# Nanobody design against an archaeal HTH hxlR-type domain-containing protein

Target sequence: MVVAGNQVGANYLSKLTPVDQDITKEQSEECHLLHSAWNDLTKVWTLPVIHALSLKQPARFNELKRRIQNISATSLAERLNELDQRKVVERKVYPETPPRVEYALTKKGMELSEILGSLAEWVMKWDKTSNGTARANDEKVRAAVRSK

Starting nanobody, numbered sequentially along the chain: QVQLQESGGGLVAAGGSLRLSCAASGNTFKYLRIGWYRQAPGKERELVASIGASGSTNYADSVKGRFTISRDNAKNTVYLAMASLKPEDTAVYYCAAGPAFLGPRRARNVEAWDYWGQGTQVTVSS

The predicted pose of the binder on its target:
Amino acid sequence: MVVAGNQVGANYLSKLTPVDQDITKEQSEECHLLHSAWNDLTKVWTLPVIHALSLKQPARFNELKRRIQNISATSLAERLNELDQRKVVERKVYPETPPRVEYALTKKGMELSEILGSLAEWVMKWDKTSNGTARANDEKVRAAVRSK
Amino acid sequence: QVQLQESGGGLVAAGGSLRLSCAASGNTFKYLRIGWYRQAPGKERELVASIGASGSTNYADSVKGRFTISRDNAKNTVYLAMASLKPEDTAVYYCAAGPAFLGPRRARNVEAWDYWGQGTQVTVSS
């Protein structure tokens, strides 16, 4: 009946359980915290939204939607709200007519975006041949953002 | 668009100190990684130090312990405090700005930076 979550589905197979481990209470609590953050971060579109913001900030909703191929407005709105709740993204509303709404990464979000940059470097280090197209596309997006 | 302006360069005796400033236009500075490069005569530009939008810092081995990078987002300015200066520190120092996701390895590639300042000369006499 403990936090081990035996009532949850098969996607929880990656969770540590008390039955399988000689782990302390502190280690178990760390695993649950990391797992919660992991679940939020691995939702479809979450990392692409963070990355798109990191290219050029602040950004309006439709600017972000254009940067993320195939994202629906509903999905983008949901991801932005979730990231705002977790203090990774902030929404700024300016009292204009009509009101201007902008999104930007918080300090927490900018730290996370640097980690994502390191992941990209790791990918490029190990997957040079298979990632040639991905590099070209990323540079094309960056060049477009710079020139505007 | 971001415009960068360096200041604080000059002539200083060996062992002396200087503080370089990099001021940026606009209100997007706080979202950028800022780097200091230098270029000695006949040499390629090299990254000296960088500071992320998060405040994380990185230094070239040749300046660790002597140089300190810091940022003041209220003034849209990044500083490079240079102490224990040596004649080999003589160079034109450039400020550069890039996206928040720019990691420390890619920051060593001059093509990874979106905006550049005009440079400021630092000359360290023996």
């Amino acid at each position: 009946m403990v936090v081990a979550g035996n009532q949850v589905g098969a996607n929880y197979l990656s969770k540590l359980t008390p039955v399988d481990q000689d782990i302390t209470k502190e280690q178990s609590e760390e695993c649950h915290l990391l797992h919660s953050a992991w679940n939020d971060l691995t939702k479809v579109w979450t990392l692409p939204v963070i990355h798109a913001l990191s290219l050029k900030q602040p950004a309006r909703f439709n600017e972000l939607k254009r940067r993320i191929q195939n994202i629906s407005a509903t999905s983008l709105a949901e991801r932005l709200n979730e990231l705002d709740q977790r203090k990774v993204v902030e929404r700024k509303v300016y009292p204009e007519t009509p009101p201007r709404v902008e999104y930007a990464l918080t300090k927490k979000g900018m730290e996370l975006s640097e980690i994502l940059g390191s992941l990209a470097e790791w990918v490029m280090k190990w997957d040079k041949t298979s990632n040639g197209t991905a590099r070209a596309n990323d540079e094309k997006v960056r060049a477009a953002v710079r020139s505007k | 668009q971001v415009q960068l302006q360096e200041s604080g360069g000059g002539l200083v005796a060996a062992g002396g100190s200087l503080r370089l400033s990099c001021a940026a236009s606009g209100n997007t500075f706080k979202y950028l990684r800022i780097g200091w490069y230098r270029q000695a005569p006949g040499k390629e530009r090299e990254l000296v130090a960088s500071i992320g939008a998060s405040g994380s810092t990185n230094y070239a081995d040749s300046v660790k312990g002597r140089f300190t990078i810091s940022r003041d987002n209220a003034k849209n300015t990044v500083y490079l405090a240079m102490a224990s200066l040596k004649p080999e520190d003589t160079a034109v120092y450039y400020c550069a700005a890039g996206p928040a996701f720019l990691g420390p390895r890619r920051a060593r590639n001059v093509e990874a930076w979106d905006y550049w300042g005009q440079g400021t000369q630092v000359t360290v006499s023996s």

All structures and binding outcomes here are computed predictions, not measurements.

Round 1. The starting design, our first template, takes Y31K in CDR1 and A112G in CDR3. Y31 lies against target Q57, P58 and A104 and hydrogen-bonds to K92, while the A112 backbone bonds to target R142. The pair leaves a weaker predicted binder, with no reliable pose. Lysine gives up the ring and brings positive charge near target K92, and glycine may loosen CDR3, so either could be responsible.

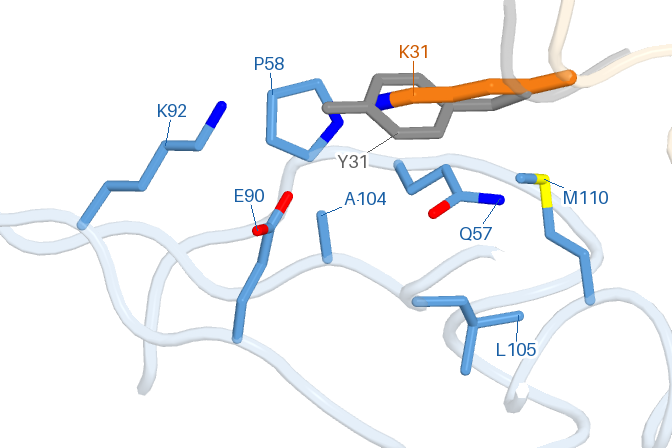
Y31K near target Q57, P58, K92 and A104, with the old side chain gray, the new one orange and target residues blue. In every panel, a dashed line is a polar contact in that particular model; a bond that most other predictions lack is treated as absent in the text.

Round 2. A100S changes a CDR3 residue that makes a backbone-to-backbone hydrogen bond with target S54. Predicted affinity comes out about flat, and the template stays. Serine bonds to target S113 instead, and the backbones of binder residues 53 and 54 pick up target E114. The exchange appears roughly even.

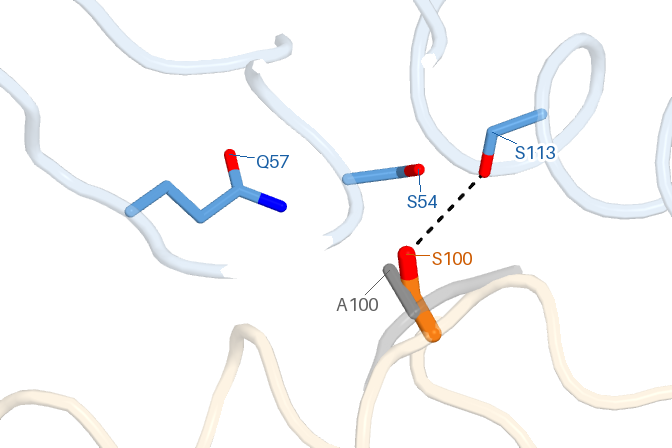
A100S with target S54, Q57 and S113.

Round 3. N109Y replaces a CDR3 asparagine that has no consistent contact with the target. Computed affinity is essentially maintained, so the template is unchanged. The tyrosine finds no lasting partner either, which probably explains why, although binder A100 now rests against target S54 and binder R106 against M124.

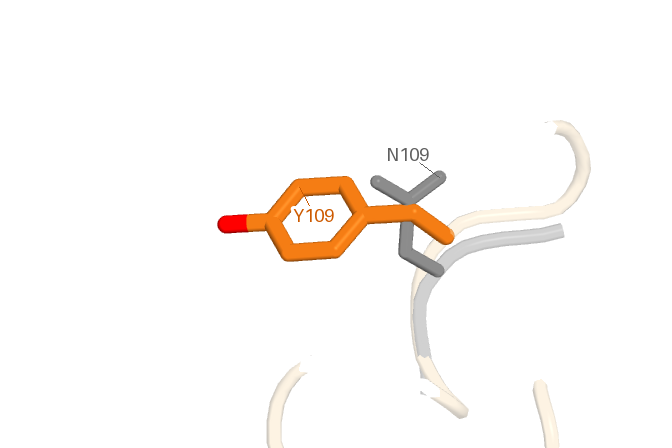
N109Y, with no target residue close enough to draw.

Round 4. Next come S54E in CDR2 and D114V in CDR3. Binder S54 touches target E111 and hydrogen-bonds to target E114, while binder D114 forms salt bridges with target R142 and R146. The model suggests poorer binding and settles on no dependable pose. Both substitutions look electrostatically costly: one puts an acid beside two glutamates, and the other removes an acid from two arginines.

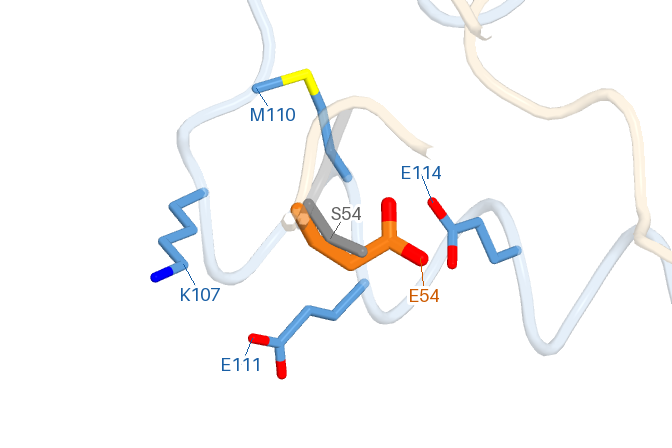
S54E laid onto the earlier design's pose, with target K107, M110, E111 and E114.

Round 5. A100Y is paired with R105N, both in CDR3. A100 has its backbone bond to target S54, and R105 bonds through its backbone to target E121 while sitting near the like-charged K125. Against the template, the computed outcome is negative for binding, and the pose is uncertain. Tyrosine may be too large where alanine and serine both fit, but its effect cannot be separated from the asparagine's.

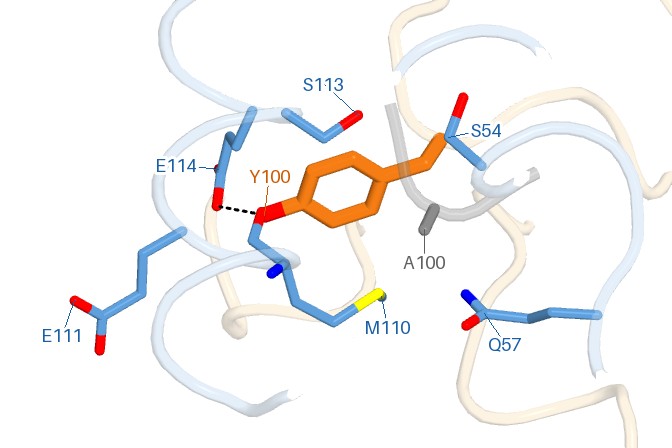
A100Y with target S54, Q57, S113 and E114.

Round 6. R106F is combined with N109Y in CDR3. R106 lies along target E121, bonds to it through the backbone and forms a salt bridge with target D138, whereas N109 has no regular partner. The variant is predicted to bind better and becomes the template. F106 keeps the backbone bond and nestles among target A120, E121, M124, V141 and V145. Y109 now hydrogen-bonds to target D138 and lies against V141 and R142, while binder A112 and D114 lose their bonds to R142. Since N109Y alone changed little, phenylalanine seems to be the enabling change, filling a largely hydrophobic helical patch and perhaps freeing D138 for the tyrosine.

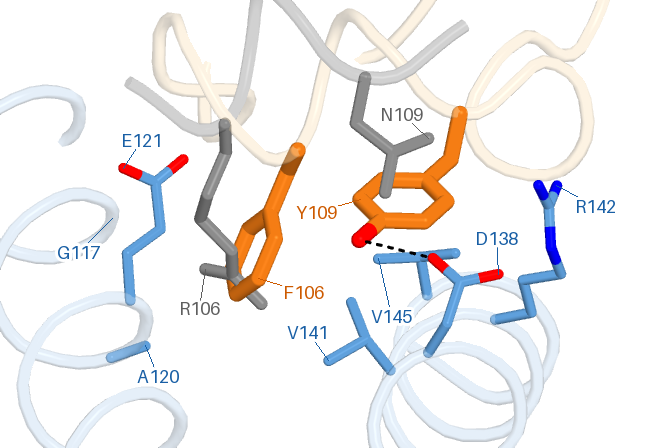
R106F and N109Y among target A120, E121, D138, V141, R142 and V145.

Round 7. P99Y and Y109R both alter CDR3. In this template P99 touches target L55, and Y109 engages target D138, V141 and R142. Together they leave a much weaker predicted binder that the model cannot place with confidence. Arginine could pair with D138 but would sit close to R142, and losing proline may unsettle the loop. This round cannot divide the blame.

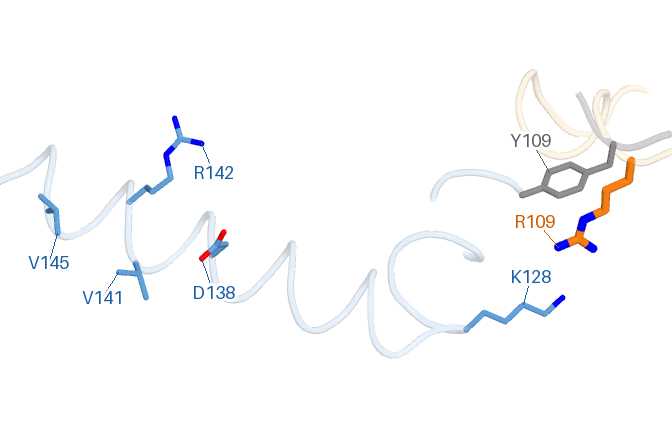
Y109R with target K128, D138, V141, R142 and V145.

Round 8. F106R restores the original arginine, alongside E111G in CDR3. F106 occupies the patch around target M124, V141 and V145, and binder E111 forms salt bridges with target R142 and R146. Predicted affinity is sharply down, with no trustworthy pose. The pair removes both a hydrophobic anchor and a well-placed charge, and each loss plausibly contributes.

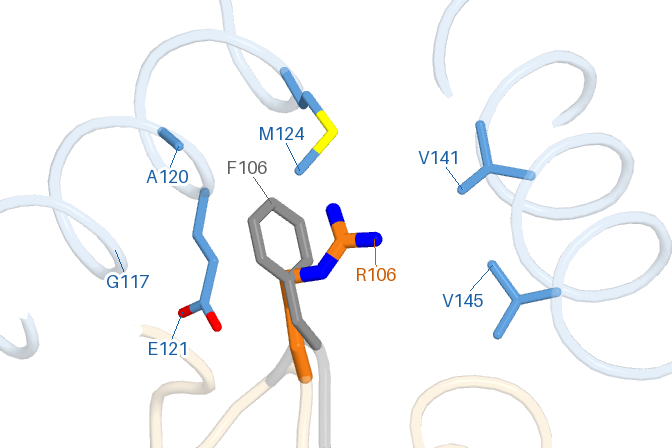
F106R with target A120, E121, M124, V141 and V145.

Round 9. S54I in CDR2 comes with R105L in CDR3. Binder S54 touches target E111 and hydrogen-bonds to E114, while R105 rests on target E121 and bonds to it through the backbone. Computed affinity increases, and both substitutions enter the template. I54 trades the hydrogen bond for packing against target E111 and E114, and L105 keeps both contacts with E121. Aliphatic side chains can cover a glutamate's methylene groups, and leucine also removes a positive charge near target K125. Either substitution may account for the gain.

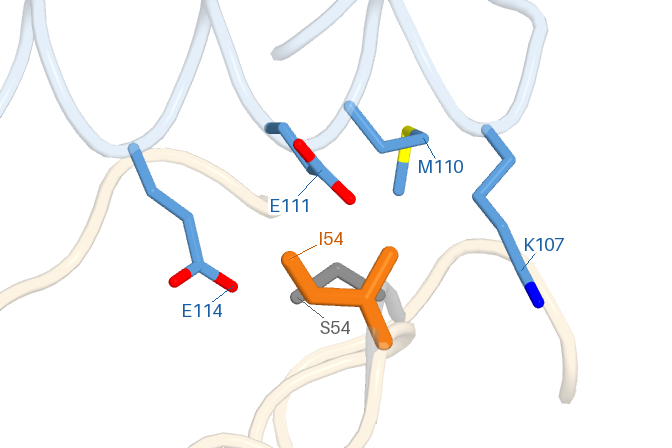
S54I with target K107, M110, E111 and E114.

Round 10. F106W is tried with A112G. F106 sits in its hydrophobic patch, and A112 now touches target V145 and makes a backbone bond to K148. The calculation suggests far poorer binding and yields no convincing pose. Tryptophan may overfill the site, while glycine loses a methyl group and adds flexibility. A112G was also part of the weaker variant in round 1, but neither round isolates it.

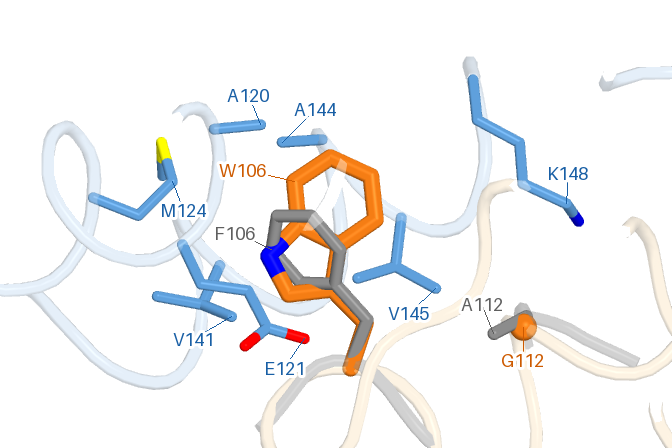
F106W and A112G with target A120, M124, V141, V145 and K148.

Round 11. R33S replaces the CDR1 arginine that forms a salt bridge with target E114. The computed outcome is positive for binding, and this becomes the template. S33 itself makes no persistent contact. Binder F101 moves off target H51 and onto E114, I54 gains target M110, and A100 closes on target S54, while P99 loses target K148. The long arginine may have obstructed packing that is worth more than its salt bridge.

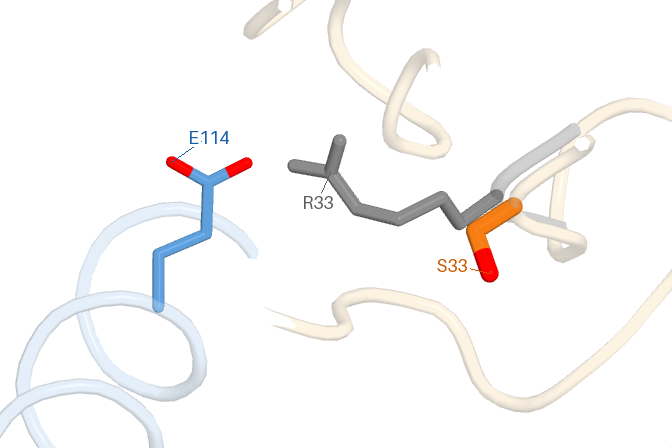
R33S with target E114.

Round 12. F101G removes the CDR3 ring lying against target E114 and G117. This presumably makes the binder inferior to the template, which is kept. Glycine only grazes target S113, E114 and G117. With no side chain at G117, the target helix offers a flat surface that a ring seems well suited to cover.

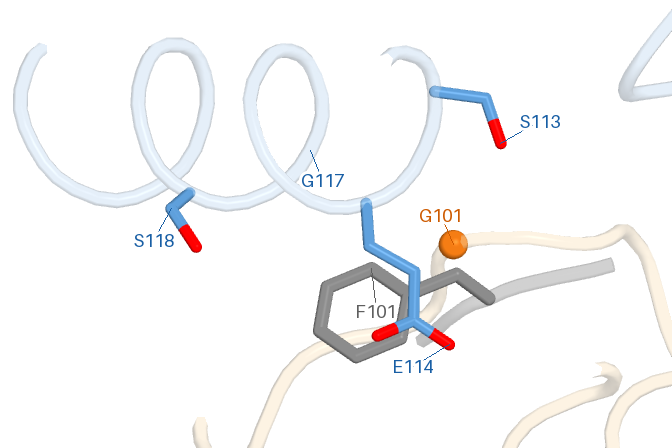
F101G with target S113, E114, G117 and S118.

Round 13. Y31E changes the CDR1 tyrosine that hydrogen-bonds to target K92 and now lies against Q57, P58, A104 and M110. It leaves a weaker predicted binder. Glutamate retains only Q57 and forms no salt bridge with K92. Together with the lysine variant of round 1, this suggests that the site needs the ring's broad packing more than a charge of either sign.

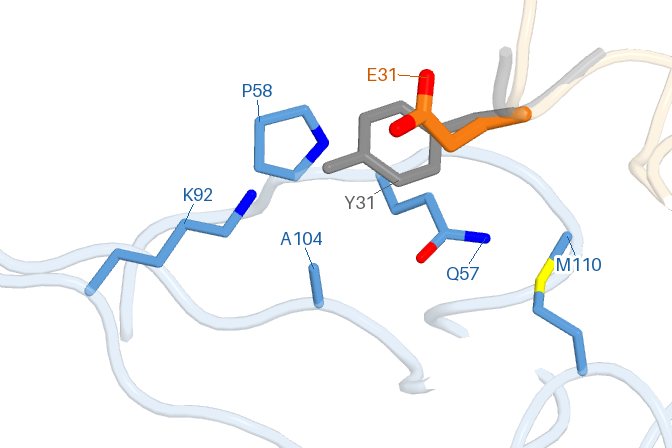
Y31E with target Q57, P58, K92, A104 and M110.

Round 14. L102I and R108D change two peripheral CDR3 residues. L102 just brushes target E121, and R108 sits near the like-charged target K128. Predicted affinity falls steeply. Neither new residue holds a contact, so D108 does not pair with K128. Binder F101 shifts from target E114 to H51 and L55, and A100 loses its packing on target S54. The substituted residues' own contacts do not explain so large a drop, and a change in loop shape is one possibility.

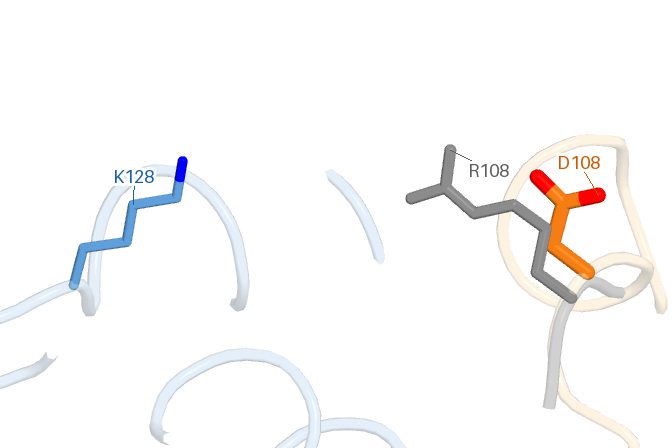
R108D with target K128.

Round 15. P99Y, this time alone, replaces the proline touching target L55. Computed affinity decreases greatly, and the template stands. Tyrosine reaches both L55 and K56 of the target, but binder Y31 loses target M110 and A100 no longer packs against target S54. Proline probably shapes the start of CDR3 so that these contacts can form, which may also explain part of the loss in round 7.

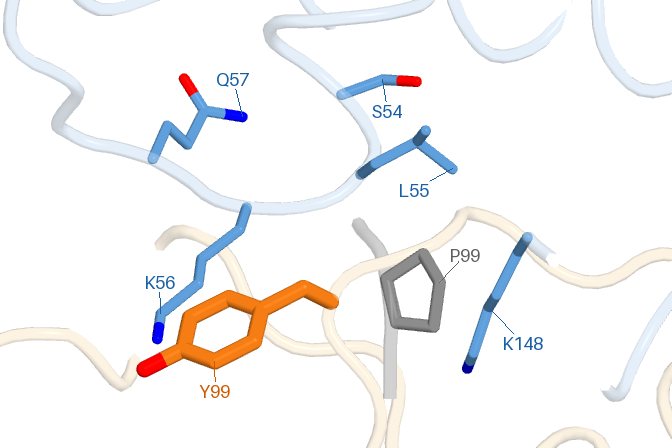
P99Y with target S54, L55, K56, Q57 and K148.

The best design is the template from round 11, carrying R33S, S54I, R105L, R106F and N109Y. It has a confidently modelled interface and is predicted to bind far better than the start.

Final sequence: QVQLQESGGGLVAAGGSLRLSCAASGNTFKYLSIGWYRQAPGKERELVASIGAIGSTNYADSVKGRFTISRDNAKNTVYLAMASLKPEDTAVYYCAAGPAFLGPLFARYVEAWDYWGQGTQVTVSS

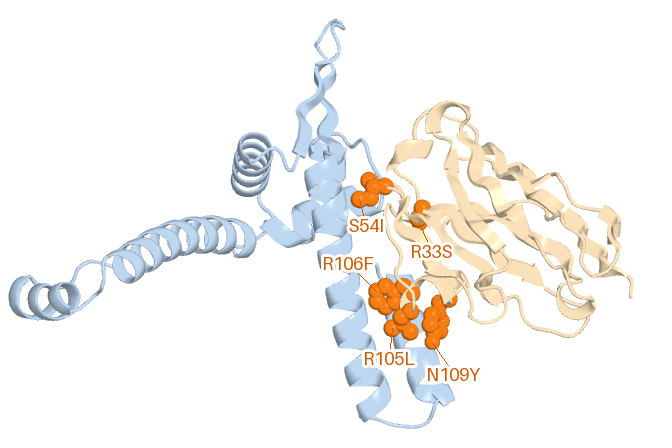
The final complex, with the target pale blue, the binder pale orange and side chains that differ from the start as orange spheres.

The predictions favor a binder that covers this target's helices with hydrophobic side chains. F106 occupies the patch formed by target A120, M124, V141 and V145, with Y109 beside it on D138, V141 and R142. Rings also suit binder position 101, over target E114 and G117, and position 31, between target P58, A104 and M110. Aliphatic I54 and L105, which were tested only together, lie along the target's glutamates. Around this packing, the binder's CDR3 backbone hydrogen-bonds to target S54 and E121, and binder E111 and D114 pair with target R142, R146 and K148.

The models also favor keeping proline at binder position 99 and small residues at 33 and 100. They argue against replacing Y31 with a charge or stripping away the F101 ring. On evidence from paired substitutions only, they also disfavor an acid at binder position 54, tryptophan at 106, glycine at 111 or 112, and L102I with R108D. On this surface, a charge that merely looks complementary appears to be worth less than a side chain that fits.